Target, the PTS transporter subunit EIIB from Bacillota: MTNQVLASTILEKVGGKENVKSVTHCMTRLRFSLIEIEKANQDELKAMNEIMGVVYKGGQFQLIIGPQVTNLYDEVMQLLPNQDKLQEEHCKIKE

Starting design, an 86-residue minibinder: SKKFLLELLILYDDDEIYEIGMKNGYSEKDSKEYILKYAQFLSELKKKFPEDYDEEEMIKIFIKEFEKFMKKNPKFESVFYILLFQ

The two are predicted to dock like this:
Amino acid sequence: MTNQVLASTILEKVGGKENVKSVTHCMTRLRFSLIEIEKANQDELKAMNEIMGVVYKGGQFQLIIGPQVTNLYDEVMQLLPNQDKLQEEHCKIKE
Amino acid sequence: SKKFLLELLILYDDDEIYEIGMKNGYSEKDSKEYILKYAQFLSELKKKFPEDYDEEEMIKIFIKEFEKFMKKNPKFESVFYILLFQ
Repeated sequence: MTNQVLASTILEKVGGKENVKSVTHCMTRLRFSLIEIEKANQDELKAMNEIMGVVYKGGQFQLIIGPQVTNLYDEVMQLLPNQDKLQEEHCKIKE
Repeated sequence: SKKFLLELLILYDDDEIYEIGMKNGYSEKDSKEYILKYAQFLSELKKKFPEDYDEEEMIKIFIKEFEKFMKKNPKFESVFYILLFQ
């Protein structure tokens, strides 16, 4: 599955791009702040081979992707509407 | 259960794993390397765990993969144990 298709699939399964307040990443994890957490289909995300785990922690919906996360993040950002006001959610290590 | 065991293994995020590595005398480079190696370890567990819950089989698979990890990555033994047992 390409990162473009994977990003689009992930956005659908987290409840659509309108359900995303912000997105950031660390070295291996894609981290979503969602408007309505219950719209995310955790079971379907956990079933995807590209996702090693799903965690809700610290108000974030986190997907464990592995070393490809930066490329996936870039594709997710391309699909999100206007990002003028991304939250400052600091991950200390990104790479 | 399969879900419960995996949830314990992913309790710490990358920043927390990094801080534990740095606190325990690992270089920044090695702390980051551990994060990537741990993600690989999780991937192998996910591939090999049975579809039906079988705690005994899951523990056997975990022990086998843990031993493989330690053999390949002996320098990370301390940080791996800290993350497992908190």

The site centred on the target's C26–T28 loop and the basic strand residues R29, R31 and K57. Nearby, target M52, V55, I64 and P67 offered nonpolar surface, and the C-terminal tail contributed K92 and I93. The starting binder met this site with the end of helix 1, an acidic stretch from D13 to E16 leading into helix 2, and one face of helix 3. All structures and effects on binding described here were computed, and none was measured. Each design was made from the template, the best design up to that point, and every swap was in the binder.

Design 1 carried K3Q/D14P/S43L. Binder K3 had sat near the like charge of target K46, and S43 had rested on target M52. D14 had lain against target C26 and T28, hydrogen bonding to T28 and to the backbone of M27 and T28. Predicted affinity was far lower, and no reliable complex emerged. Proline cannot reproduce the hydrogen bonds of an aspartate side chain, a plausible cause, although the other swaps may have contributed.

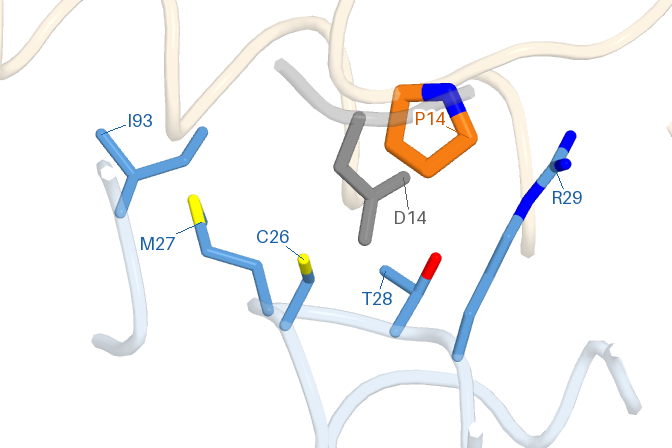
D14P laid onto the template's pose near target C26, M27 and T28, with the old side chain gray, the new one orange and target residues blue. In every panel, a dashed line is a polar contact in that particular model; some don't hold up in repeat predictions, and the text doesn't count them.

In design 2, L6H/D14V/S43G replaced the same aspartate along with L6, which had grazed target M52, and S43, which had leaned on it. The modelled interface deteriorated sharply, leaving the binder's placement uncertain. Valine has no polar group to offer the target loop, and glycine may also have loosened helix 3.

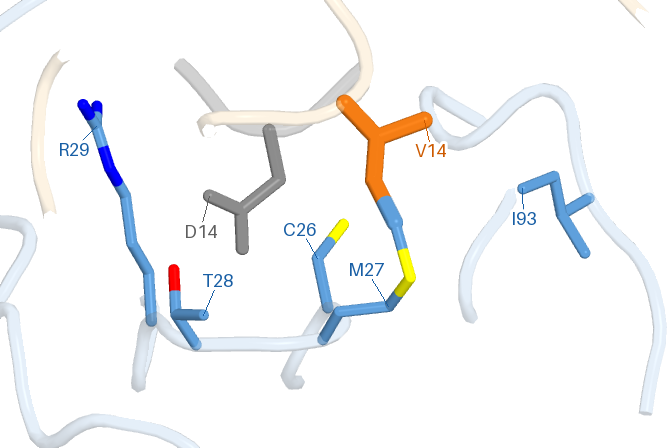
D14V beside target C26, M27, T28 and R29.

Design 3 combined Y12D/K32F/L36F. Binder Y12 had made a backbone hydrogen bond to target R29. K32 had touched target M27 and bonded to the backbone of E95, while L36 had covered target M27 and P67. This set was predicted to impair binding severely, with no dependable pose to inspect. Phenylalanine at 32 would give up the lysine's link to the target's tail, but that loss could not be separated from the other changes.

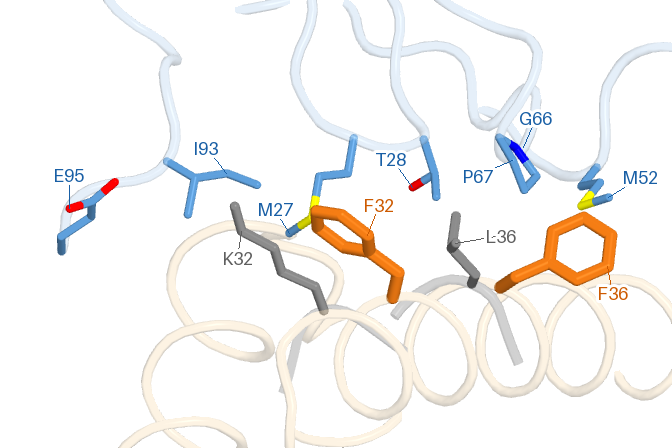
L36F and K32F with target M27, P67, I93 and E95.

Design 4 introduced I10S/Y12K. Both old residues had bonded to target R29 through the backbone, and I10 had also packed against target G53, V55 and I64. The result was far superior by the score and became the template. S10 and K12 kept the backbone bonds, although the isoleucine's packing was gone. Binder D13 traded its packing on target R29 for a salt bridge and gained a hydrogen bond to target Q62. Binder E7 paired with target K46, while D15 lost its bond to the backbone of target I93. A smaller residue at 10 may have let the acidic stretch settle more favorably, but either swap could have been responsible.

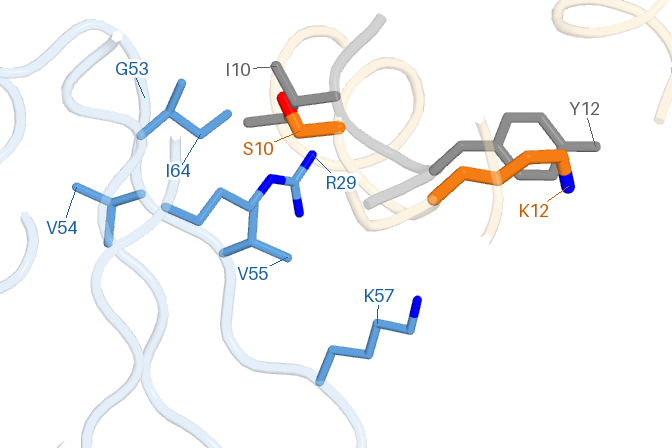
I10S and Y12K near target R29, G53, V55 and I64.

D14Q/K46R made up design 5. D14 had gripped the target's C26–T28 loop, and binder K46 had touched target M52 while bonding to the backbone of target K46, M48 and I51. The pair was predicted to diminish binding greatly, and the binder could not be placed with confidence. Bonds to a backbone demand precise geometry, so a longer, neutral glutamine or a broader arginine tip may have fitted poorly.

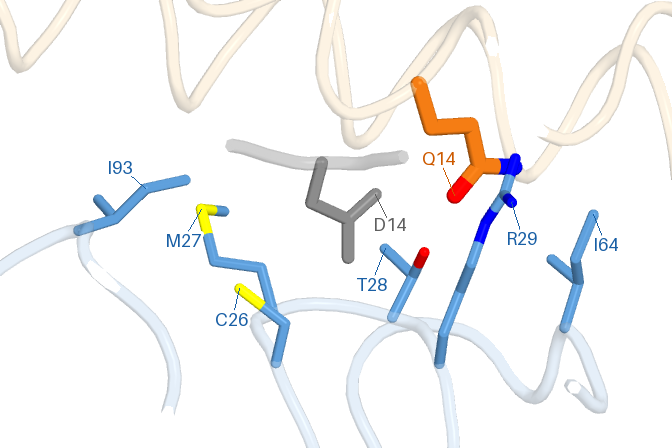
D14Q superimposed on the template's pose beside target C26, M27 and T28.

Design 6 carried D15E/L36Y. Binder D15 had formed a salt bridge with target R31, and had touched target K92 and bonded to its backbone. L36 had lain over target M27 and P67. Predicted affinity was essentially unchanged, and the template was retained. E15 preserved the polar links and also reached target C26 and I93, while Y36 added target T28. Both larger side chains seemed to fit, but their extra contacts brought no net benefit here.

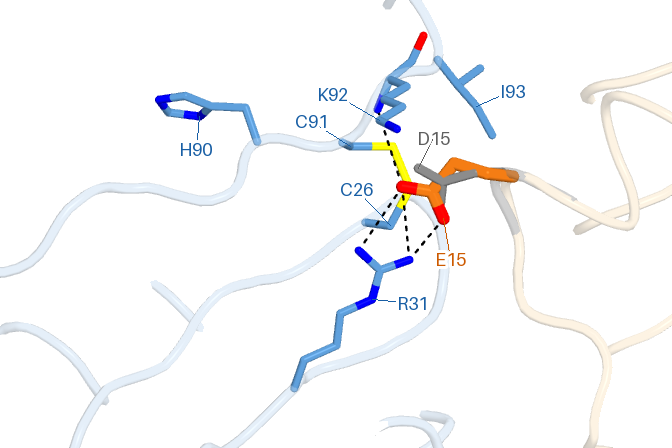
D15E among target C26, R31, K92 and I93.

In design 7, D14E/Y18I/L36N altered the aspartate on the target loop, the tyrosine against target I93 and the leucine over target M27 and P67. It was far inferior by the score and yielded no trustworthy pose. Glutamate keeps the charge but carries it one carbon farther out, perhaps too far for the loop. Asparagine at 36 would also be a poor partner for nonpolar neighbours.

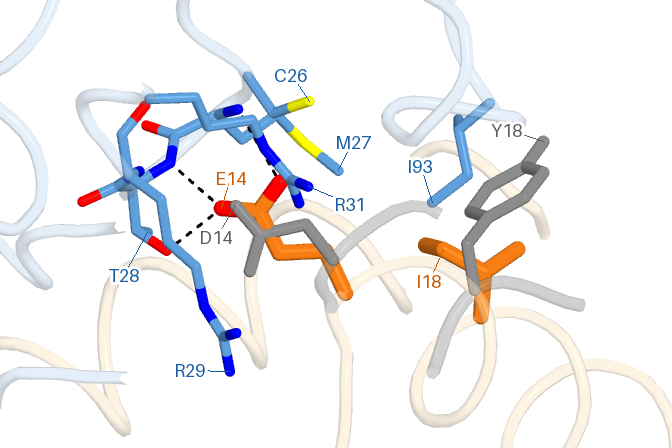
D14E and Y18I with target C26, M27, T28 and I93.

Design 8 brought together L11I/D15A/E28D. Binder L11 had made a backbone hydrogen bond to target K57, D15 had linked target R31 and K92, and E28 had only brushed target K94. Predicted affinity fell steeply, and the arrangement of the complex was uncertain. Alanine cannot form the salt bridge to target R31, which offered the simplest explanation, though that swap was not tested alone.

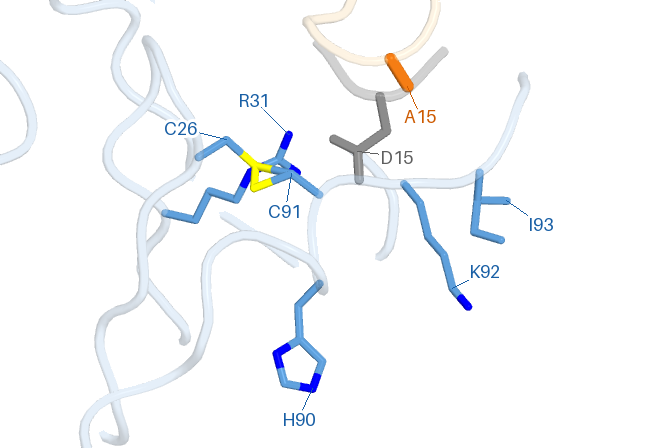
D15A facing target R31, C91, K92 and I93.

The swaps in design 9 were K3R/S10L/L42F. S10 had held a backbone bond to target R29. The other two positions had been marginal, with K3 just reaching target K46 and L42 skimming target M52 and I64. The modelled interface deteriorated badly, with no convincing pose. Renewed bulk at 10 may have undone the arrangement seen with serine. However, the starting design had docked with isoleucine there, so size at that position was probably not the whole story.

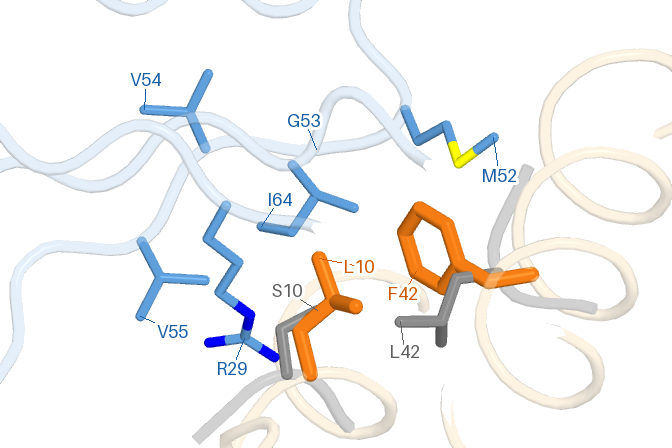
S10L and L42F near target R29, M52, V55 and I64.

Design 10 used E7L/Y18R/E28F. Binder E7 had paired with target K46, Y18 had rested on target I93, and E28 had made glancing contact with target K94. These swaps were predicted to impair binding heavily, and no new contacts could be read reliably. Removing two acids and adding an arginine made the binder more positive, which probably suited this basic site poorly.

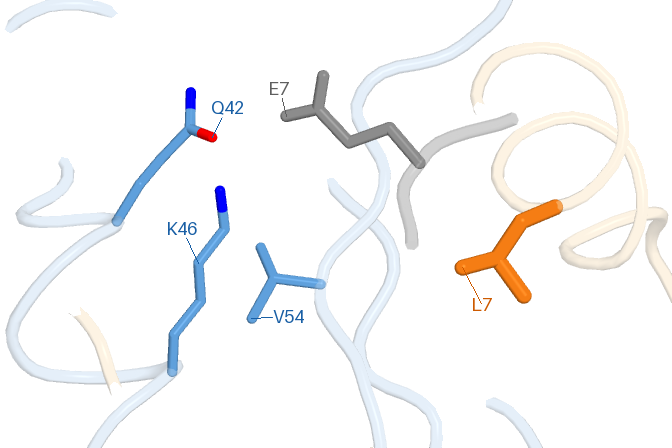
E7L overlaid on the template's pose near target Q42, K46 and V54.

In design 11, Y18F/K32L/S43Y changed the residues at 18 and 43 that had met target I93 and M52, respectively. It also replaced K32, which had touched target M27 and I93 and bonded to the backbone of K94. Predicted affinity was much lower, and the binder found no well-defined position. Leucine could not keep the bond to the tail, and tyrosine at 43 may have been too large for the space beside target M52.

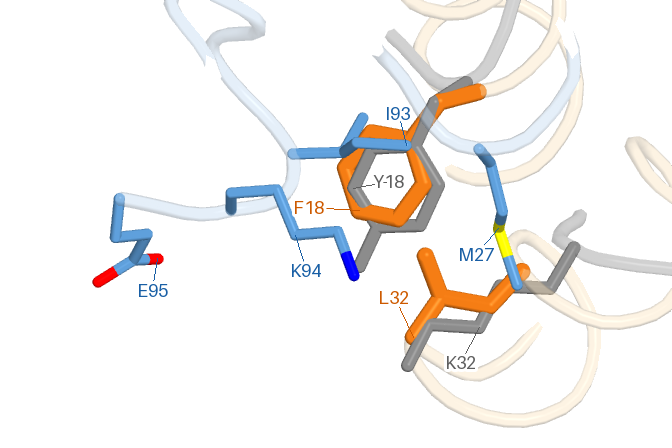
K32L and Y18F beside target M27, I93, K94 and E95.

Design 12 carried Y18F/L36Y/A39V. Y18 had contacted target I93, L36 target M27 and P67, and A39 target T28 alone. The modelled interface improved, and this design became the template. F18 stayed on target I93, Y36 extended to target T28, and V39 reached target M52 and I64 as well as T28. Fuller packing along helix 3 was a likely reason, although no swap was isolated. Since Y18F was tolerated here, the drop in design 11 more probably came from K32L or S43Y.

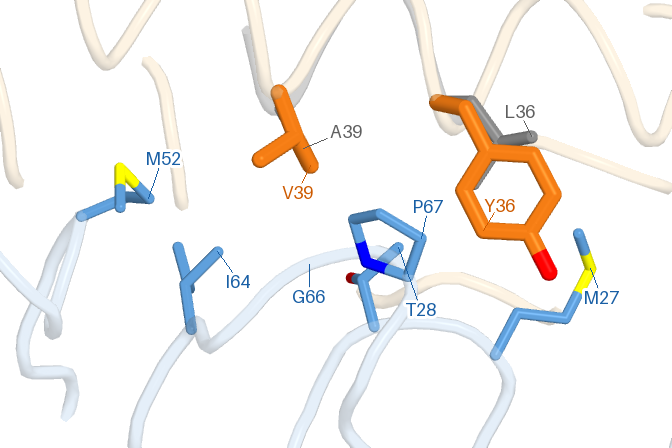
L36Y and A39V against target M27, T28, M52, I64 and P67.

Design 13 exchanged one acid for the other at two positions, E7D/D15E. In this template E7 had no steady partner on the target, while D15 bridged to target R31 and bonded to the backbone of K92. The design was inferior by the score. D7 also lacked a steady partner, and E15 kept the salt bridge and lay against target C91, K92 and I93 but lost the backbone bond. Binder D13 now merely touched target R29, losing both that salt bridge and its bond to target Q62, and V39 left target M52. A small shift in the binder's seating may have cost more in polar bonds than it returned in packing.

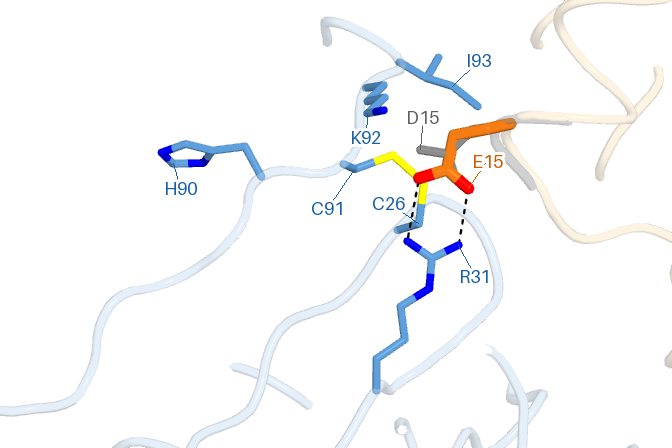
D15E with target R31, C91, K92 and I93.

L11P/D14P/Y36K defined design 14. L11 had made the backbone bond to target K57, D14 had held the target's C26–T28 loop, and Y36 had covered target M27, T28 and P67. The combination was predicted to diminish binding drastically and gave no credible complex. The prolines could have distorted the turn between helices 1 and 2, besides removing the aspartate's bonds, and lysine would have put a charge on a largely nonpolar patch.

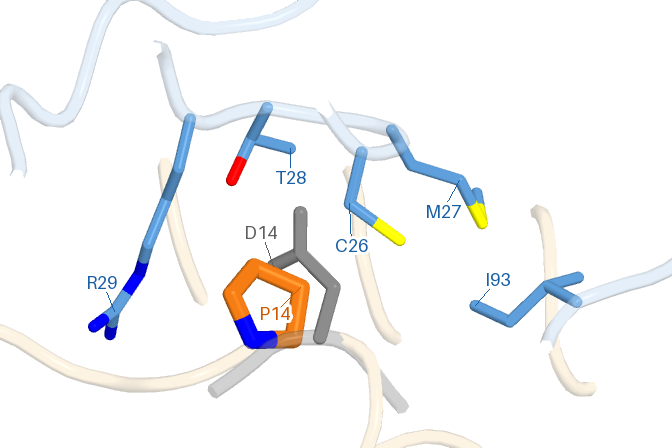
D14P placed on the template's pose next to target C26, M27, T28 and R29.

Design 15 contained D15P/F18L/I35R. D15 had engaged target R31 and K92, F18 had leaned on target I93, and I35 on target M27. It proved far inferior by the score, with its docking unresolved. Likely costs included the missing salt bridge to target R31 and a charged arginine pressed against methionine. The effect of the leucine could not be separated from these.

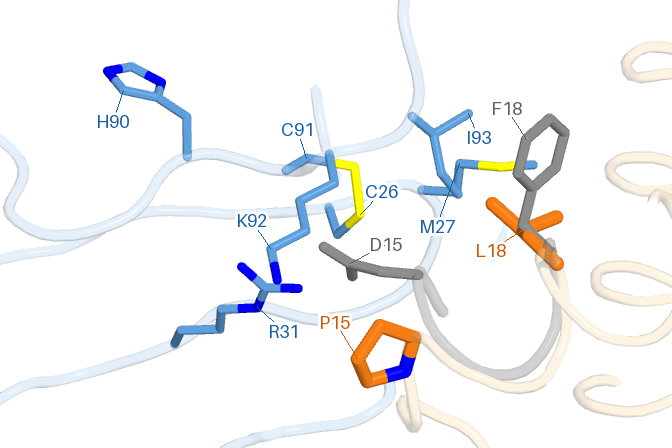
D15P and F18L near target R31, K92 and I93.

Design 16 combined L11Q/D15E/S43A. L11 had bonded through the backbone to target K57, D15 had joined target R31 and K92, and S43 had sat on target M52. These swaps were predicted to boost binding and were carried forward as the new template. Q11 and A43 kept their predecessors' contacts, while E15 retained both polar links and added packing against target C26, K92 and I93. Alanine favors a helix more than serine does and may have better suited the methionine. The contacts did not settle the cause, since D15E had also appeared in an unchanged design and an inferior one.

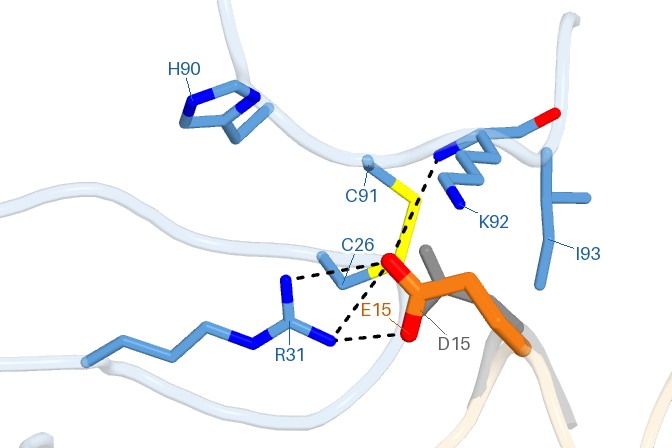
D15E alongside target C26, R31, K92 and I93.

In design 17, K12E/D14S replaced the lysine whose backbone had bonded to target R29 and the aspartate on the target loop. Predicted affinity was far lower, and no pose could be trusted. Serine can form hydrogen bonds, but it is shorter than aspartate and uncharged, so it probably could not hold the loop in the same way. The charge reversal at 12, next to the binder's own acidic stretch, may have added to the loss.

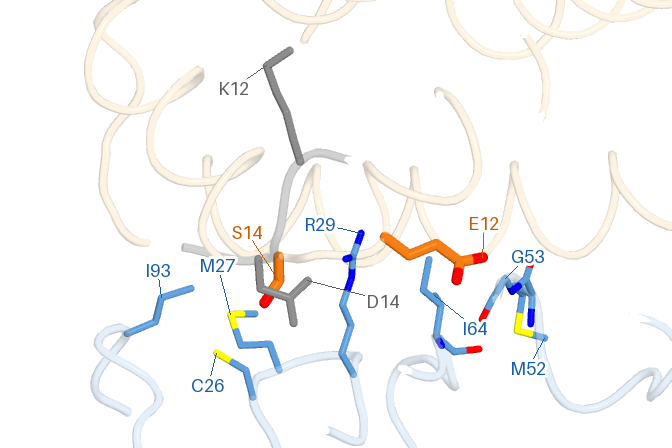
D14S and K12E laid onto the template's pose near target C26, M27 and R29.

The best overall was design 16, which carried I10S/L11Q/Y12K/D15E/Y18F/L36Y/A39V/S43A and had a far higher predicted affinity than the starting design.

Its sequence: SKKFLLELLSQKDDEEIFEIGMKNGYSEKDSKEYIYKYVQFLAELKKKFPEDYDEEEMIKIFIKEFEKFMKKNPKFESVFYILLFQ

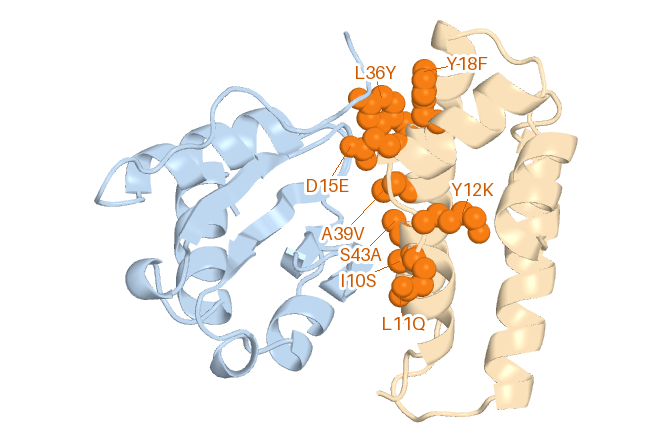
The whole final complex, with the target pale blue, the binder pale orange and the side chains that differ from the start shown as orange spheres.

The predictions favored a binder with an acidic stretch fitted closely to the target's loop and basic strand residues. Binder D14 bonded to target M27 and T28, D13 to target R29, R31 and Q62, an aspartate or glutamate at 15 to target R31 and the backbone of K92, and E16 to target K57. Binder positions 10 to 12 worked through backbone bonds, and the best design had polar side chains there, with a small one at 10.

Around this core, the models favored an aromatic ring at binder position 18 against target I93, I35 and Y36 over target M27, and V39 with a small residue at 43 beside target M52. Binder lysines at 32 and 46 tied helix 3 to the target's backbone.

The clearest thing to avoid was replacing binder D14, since every design that did so had much lower predicted affinity, even with glutamate. The predictions also disfavored designs that removed the acid at 15, put proline in or near the acidic stretch, added bulk at 43, replaced either anchoring lysine, or placed a positive charge at 18, 35 or 36. All of these swaps came in combinations, so the evidence was strongest where the same pattern recurred with different partners.